How does a small protein grip a stretch of β-strand where arginines sit right beside greasy side chains? The strand's backbone needs hydrogen-bond partners, its hydrophobic residues need cover, and its charges need water or a suitable neighbor. That was the problem posed by this site on a nuclear transport factor 2 family protein from Actinomycetota.

The target's sequence was: MSQEGVDLLLRGYRAFVAGDLEAIESMLDPEVEWVGAEAEGAFDRDDVLAILAERVAEGYHVTVDRCIGVGHRVVISMRFSRIEPDETDERPLQSRRFYLVGRYAAVVTTHEGRVARVEEFPHLGAALAAVGLEDEVA

The starting design, a 79-residue minibinder, was: KMIVEFKEGDLTIKIIVEEFDEDELILTLEGYDENGKLLESETFTIPMSQFDSNNETAIYFDVNHQGETTKFRIDVILR

Here is the predicted structure of the unmutated complex.
């Protein structure tokens, strides 16, 4: 149960890194809900796929820091980055903008081997607290 | 470790995130030639207090190759 959810999320991570949108699509429950940390509502499956496709196209790098199974839920912590040319480039300098997203976390609920719900948190501690593990942080 | 790279002419520049915590960001920048030979490496220790009100700071990295210096400005933006 908990290891199966972890394995699912790691496959999703690898699919994202590979830009394999078909694999990502196959892993989402048709009724998937994705709740951002500051969102007022949930994104549906089509919205999630559009956002992920955009991030793949933009060339975001992702690193998984933690991935912890808790029953039918998985706590995952990740970092994202992107680098792009600076449009206001001042010659002779070669300017680049390096975006680094600090660690953020999510609690992922699985259903029948698919991702059914993702709830984002600003950091790992908040996600662990949401599943009752705040005292288990090492 | 997170490693991001980009190309400029014959150079490949890698940005390696060594550490990123509440106190500081440590980055190593490496410049490689077209054959994969390391030309330059520099480690930057960036305290969080160095970032401005827009969560931005700049670091500078120069790579010498075949008698020519390519100068880079990397704007580091925290999101």
């Amino acid at each position: 149960m908990s290891q199966e959810g972890v394995d699912l999320l790691l496959r999703g991570y690898r699919a994202f890194v590979a830009g394999d949108l078909e694999a990502i699509e196959s892993m989402l429950d048709p009724e998937v809900e994705w709740v951002g940390a500051e969102a007022e509502g949930a994104f549906d499956r089509d919205d999630v796929l559009a956002i992920l496709a955009e991030r793949v196209a933009e060339g975001y790098h992702v690193t998984v820091d933690r991935c912890i199974g808790v029953g039918h839920r998985v706590v995952i912590s990740m970092r994202f980055s992107r680098i792009e040319p600076d449009e206001t480039d001042e010659r002779p300098l070669q300017s680049r903008r390096f975006y680094l997203v600090g660690r953020y976390a999510a609690v992922v609920t699985t259903h029948e081997g698919r991702v059914a719900r993702v709830e984002e948190f600003p950091h790992l501690g908040a996600a662990l607290a949401a599943v009752g593990l705040e005292d288990e942080v090492a | 470790k997170m490693i991001v790279e980009f190309k400029e002419g014959d150079l490949t520049i890698k940005i390696i995130v060594e550490e990123f915590d509440e106190d500081e960001l440590i980055l190593t920048l490496e410049g490689y030639d077209e054959n994969g030979k390391l030309l330059e490496s520099e480690t930057f220790t960036i305290p969080m207090s160095q970032f401005d009100s827009n969560n931005e700071t700049a670091i500078y990295f120069d790579v010498n190759h075949q008698g020519e210096t390519t100068k880079f400005r990397i704007d580091v933006i925290l999101r």

Nothing was tested at the bench; all structures and effects on binding came from a model.

The binder's sixth strand paired with the target backbone at Q94, R96, F98 and L100. Binder V4, I15, V17, L27 and V76 gathered around target F98, while the first strand reached toward target H61, T63 and I83. Each variant was built on the working design, the best so far, and compared with it. Every swap was in the binder.

We begin with I3K, in the first strand, where isoleucine had no steady contact with the target. The swap was predicted to be neutral and was not kept. The lysine only grazed target H61, probably too lightly to matter.

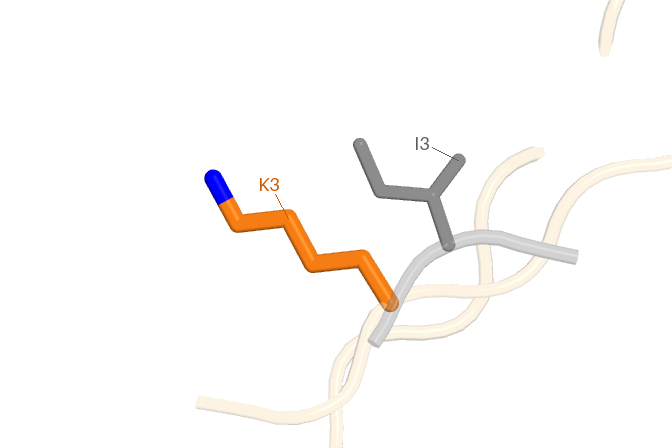
The I3K swap, with no target residue near enough to draw; in the close-ups, old side chains are gray, new ones orange and target residues blue. Each close-up shows one of several predicted models, with close polar atoms joined by dashes; the text follows the consensus of the predictions, so the two can differ.

I3T/Y60W changed that isoleucine along with fifth-strand Y60, which brushed target L93. This variant was a poorer predicted binder. It gave no reliable pose, so neither new contacts nor a cause could be identified.

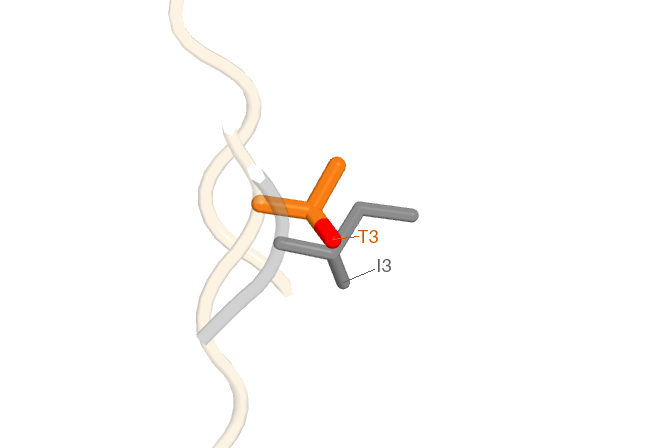
The I3T swap, with no target residue within drawing range.

In K1R/E8R, the terminal lysine had just touched target T63, while first-strand E8 had rested on target Q94 and formed a salt bridge with R96. The pair scored above the starting design and became the working design. R1 made no lasting contact, but R8 hydrogen-bonded to Q94 and formed a salt bridge with target D89, despite lying near target R91. Binder D75 also no longer sat close to the like-charged target D86. R8's long, hydrogen-bond-donating side chain was the likelier contributor, though neither swap was tried alone.

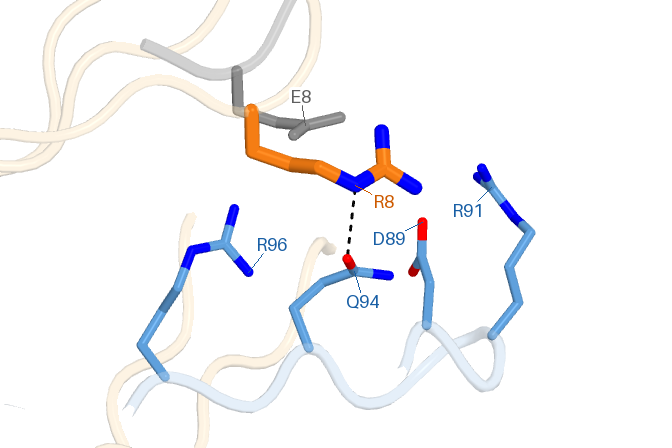
E8R with target D89, R91, Q94 and R96.

D75K/V76I altered the pairing strand, where D75 lay against target R97 and bonded through its backbone to R96 and F98, and V76 lightly touched F98. Predicted binding was essentially unchanged, so the working design stayed. I76 packed against F98, and K75 formed a salt bridge with target D86 but also approached the positive R97. Attraction and repulsion may have cancelled.

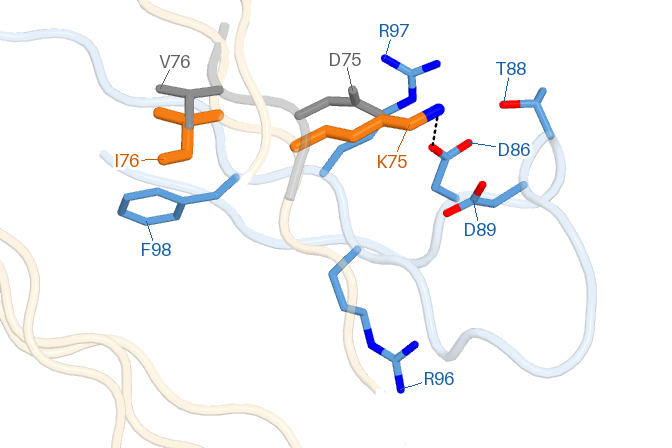
D75K/V76I with target D86, T88, D89, R96, R97 and F98.

F6Q/L78W replaced first-strand F6, which lay against target I83 and R96, and sixth-strand L78, which covered target L100. The variant was expected to be a much weaker binder, and the model found no convincing pose. Glutamine may have been too polar for its patch, or tryptophan too bulky for its own.

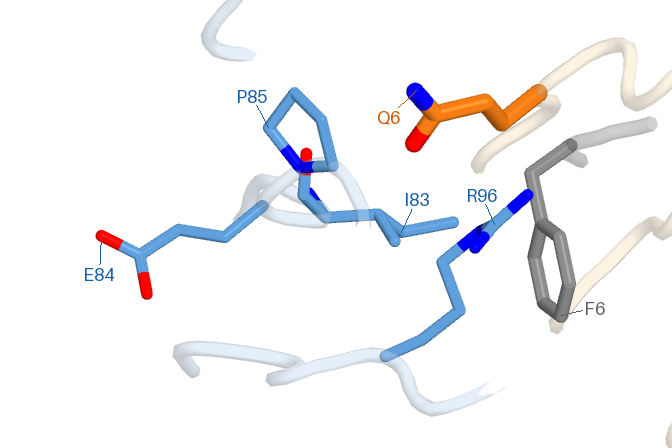
F6Q with target I83, E84, P85 and R96.

Next came F20I/D75V. F20, in the second strand, had packed against target L100 and G102, and D75 against R97. This variant was predicted to bind better and was carried forward. I20 settled against target G102 and R103, while V75 kept the backbone bonds and the R97 contact. Binder R73 gained a salt bridge with target D86 and contact with S95. Valine favors strands and, unlike aspartate or lysine, brings no charge between D86 and R97. That may have helped, but its share could not be separated from that of I20.

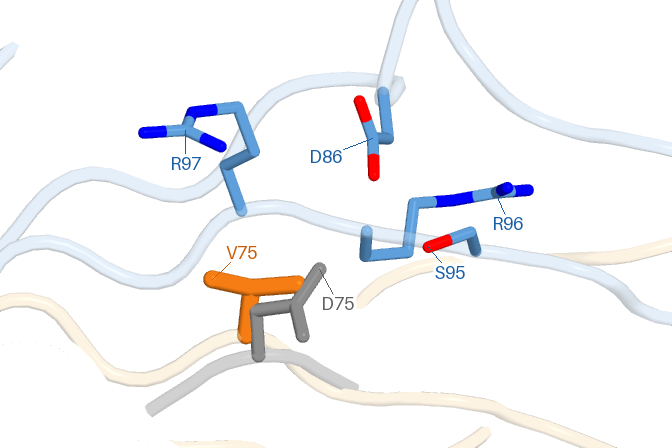
D75V with target D86, S95, R96 and R97.

I20Y/E56A changed the new isoleucine beside target G102 and R103, together with fifth-strand E56, the salt-bridge partner of target R97. It scored far below the working design. Y20 lay against L100 and G102, much as phenylalanine had, and A56 had no steady partner. A backbone hydrogen bond from binder V17 to target R79 also vanished. Leaving R97 without its counter-charge was a plausible cost, as was the return of a ring at position 20.

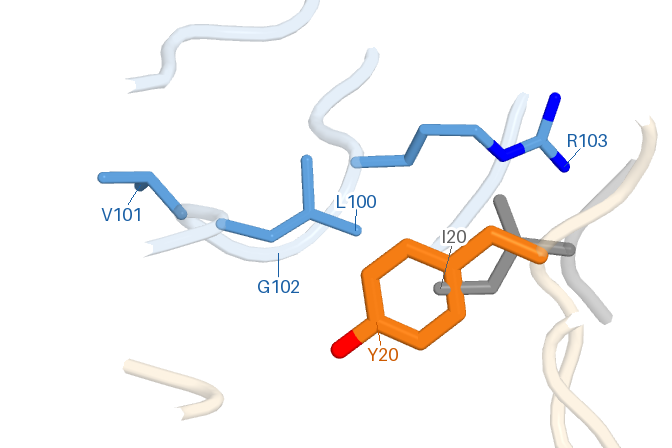
I20Y with target L100, V101, G102 and R103.

In E22Q/I74T, loop residue E22 had skimmed target R103, and sixth-strand I74 had leaned on R96. Together the swaps were predicted to be deleterious. Q22 just reached target P122, and T74 only brushed R96 and F98. The V17 bond was lost, as was the contact of binder I20 with target G102. Threonine probably covered the arginine's hydrocarbon stem less well, and glutamine removed a negative charge near R103.

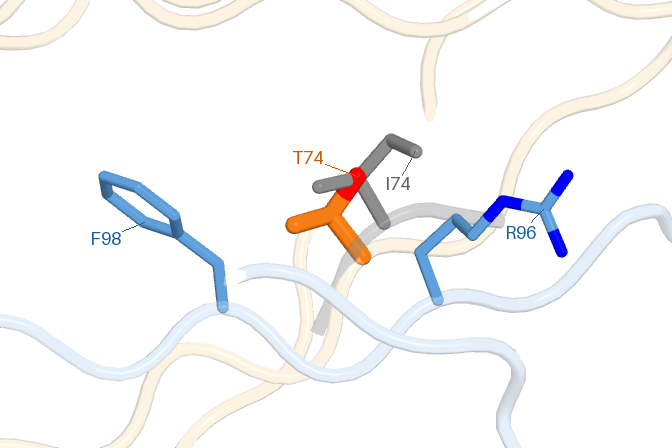
I74T with target R96 and F98.

F6I/F72Y exchanged the phenylalanine against target I83 and R96, and another, in the sixth strand, against target Q94. The result was a far poorer predicted binder. Both new residues kept their partners, so the local contacts explained little. Elsewhere, binder R8 came close to the like-charged target R96, and the V17 bond and the I20 contact with G102 disappeared, suggesting a shift in the fit.

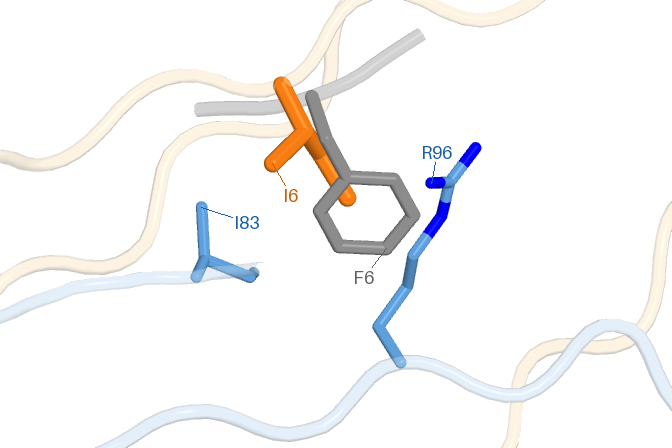
F6I with target I83 and R96.

E22R, on its own, reversed the charge of the glutamate that skimmed target R103. The design was predicted to bind much worse. R22 found no stable contact, and V17 and I20 lost the same interactions again, although the binder's terminal R79 gained contacts with target V101 and G102. Taken with the E22Q variant, this suggested that an acid near R103 mattered despite barely making contact.

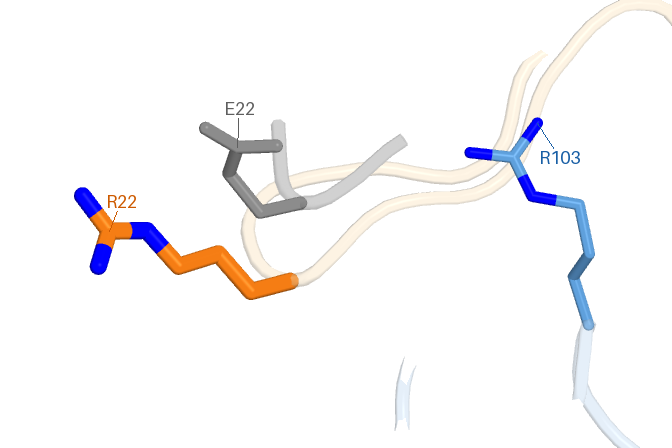
E22R with target R103.

D21W replaced the neighboring second-strand aspartate, also in faint contact with target R103. This variant scored below the working design. The tryptophan had no steady target partner, and binder I20 left R103 while picking up target R79. Negative charge may have helped hold this end of the binder near R103.

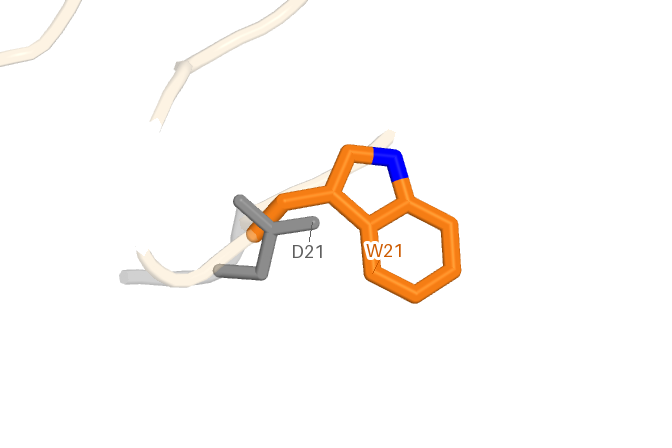
D21W, with the old binder overlaid on the new pose and no target residue near enough to draw.

M2A trimmed a first-strand methionine that spread across target H61, T63, R79, F80 and S81. The swap was predicted to be neutral and was not adopted. Alanine held none of those contacts, but binder V4 now packed against target S81 and R82, and binder L27 against F98. Either this compensated, or methionine had contributed little despite its reach.

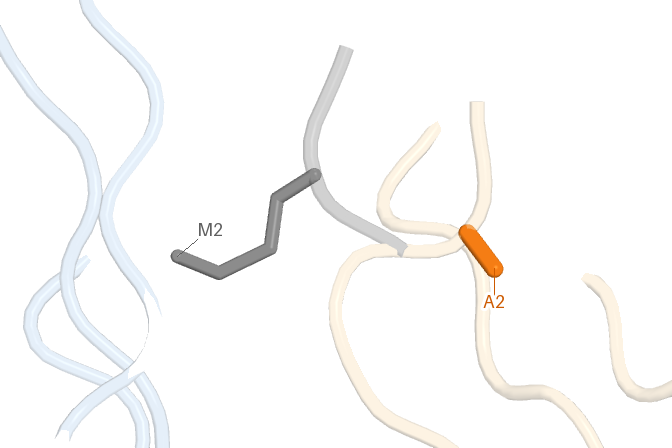
M2A, with the old binder superimposed on the new pose and no target residue within drawing range.

D21Q/F72W revisited the aspartate near target R103 and the phenylalanine on target Q94. The pair was expected to be a weaker binder. W72 extended to R96 as well as Q94, but Q21 made no steady contact, and the V17 bond and the I20 contact with G102 were gone. Losing the acid at position 21 could again account for this, though the larger ring might also have contributed.

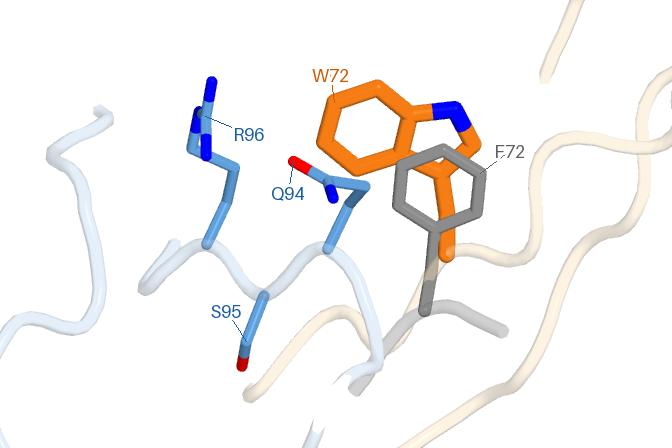
F72W with target Q94, S95 and R96.

In K7L/R79E, first-strand K7 had grazed target R96. The binder's R79 had rested on target Y99 and bonded to the L100 backbone, close to the like-charged target R82. The swaps were predicted to be strongly deleterious. Yet E79 kept those contacts and formed a salt bridge with R82, and L7 made a backbone bond to R96. The cost may have lain in the second strand, where V17 lost its bond and its contact with target L100, and I20 left G102. An attractive new charge pair did not guarantee a better prediction.

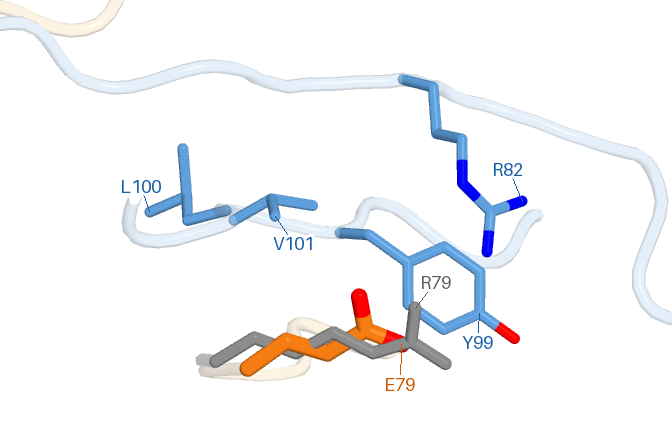
R79E with target R82, Y99, L100 and V101, the old binder overlaid on the new pose.

R8F/I77V changed the arginine hydrogen-bonded to target Q94 and the sixth-strand isoleucine lying across target R97 and Y99. It scored far below the working design. F8 still touched Q94 but could not hydrogen-bond with its side chain, and the shorter V77 kept its backbone pairing and Y99 but no longer reached R97. The V17 bond went too, and I20 left both G102 and R103. Either swap could have loosened the interface.

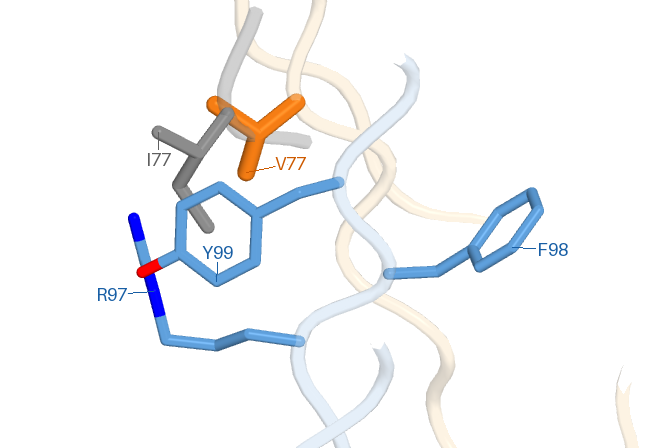
I77V with target R97, F98 and Y99.

M2H returned to the methionine over target H61, T63, R79, F80 and S81. The variant was a better predicted binder and became the working design. Histidine kept those contacts, added target V62, and hydrogen-bonded to T63 and S81. Its ring apparently both filled the patch and satisfied its hydroxyl groups, a combination that neither methionine nor alanine offered.

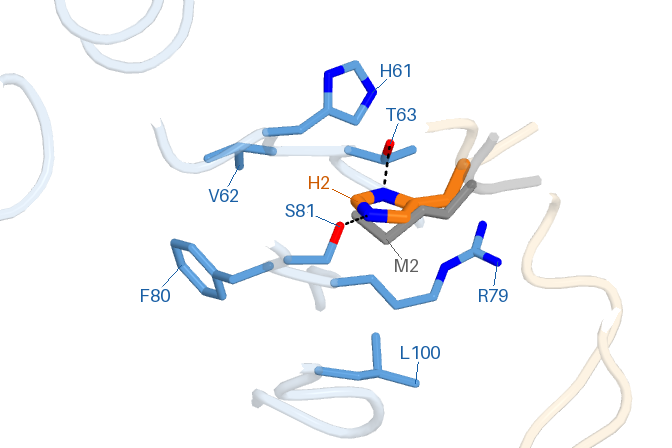
M2H with target H61, V62, T63, R79, F80, S81 and L100.

H2S then replaced that histidine, packed from target H61 to T63 and from R79 to S81, with a small polar residue. It was predicted to bind worse. Serine retained the hydrogen bond to T63 but lost the packing and the bond to S81, which binder V4 now touched. Polarity without histidine's reach seemed insufficient.

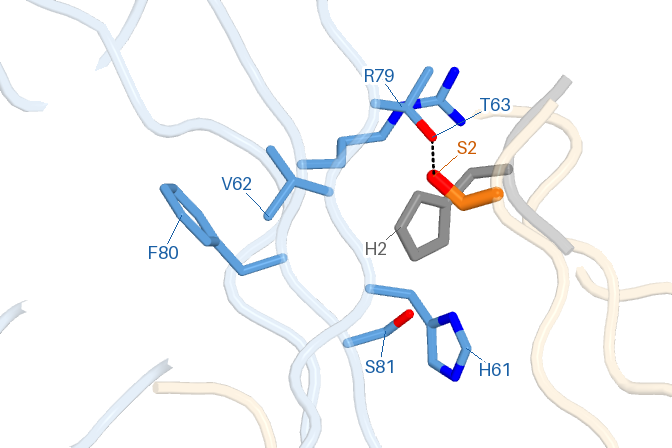
H2S with target H61, V62, T63, R79, F80 and S81.

The best design overall therefore carried K1R/M2H/E8R/F20I/D75V. It was a far better predicted binder than the start, and its interface was modelled with confidence.

Its sequence was: RHIVEFKRGDLTIKIIVEEIDEDELILTLEGYDENGKLLESETFTIPMSQFDSNNETAIYFDVNHQGETTKFRIVVILR

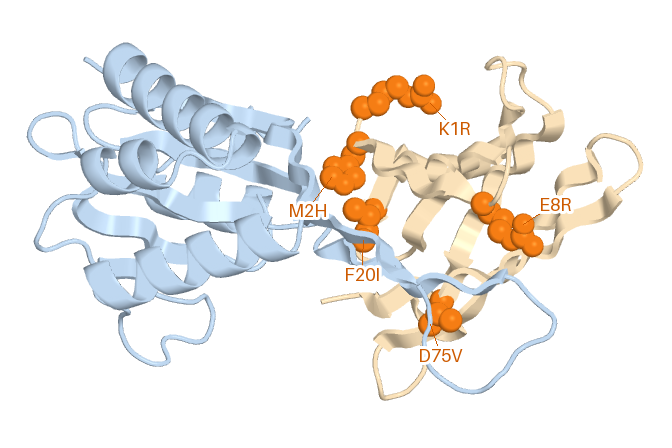
The final complex, with the target pale blue, the binder pale orange and side chains that differ from the start as orange spheres.

So what did this target want? The predictions favored a binder strand, residues 71 to 79, paired with the target backbone from Q94 to L100. Around it lay hydrophobic cover: binder V4, I15, V17, L27 and V76 on target F98, L25 and L78 on L100, F6 on I83 and R96, I74 on R96, and I77 on R97 and Y99. The clearest single gain was histidine at binder position 2, packing and hydrogen-bonding at target T63 and S81. With support only from paired swaps, the predictions also favored arginine at 8 beside target Q94, isoleucine at 20 beside G102 and R103, and valine at 75, with R73 bridging to target D86.

They favored keeping the binder's acids, D21 and E22 near target R103 and, less certainly, E56 opposite R97. The changes to avoid were removing or reversing those charges and, on the evidence of pairs, shrinking F6, I74 or I77 or enlarging F72 or L78. Many poorer predicted binders also lost the backbone bond from binder V17 to target R79, so a new local contact was best judged by whether the rest of the interface stayed in place.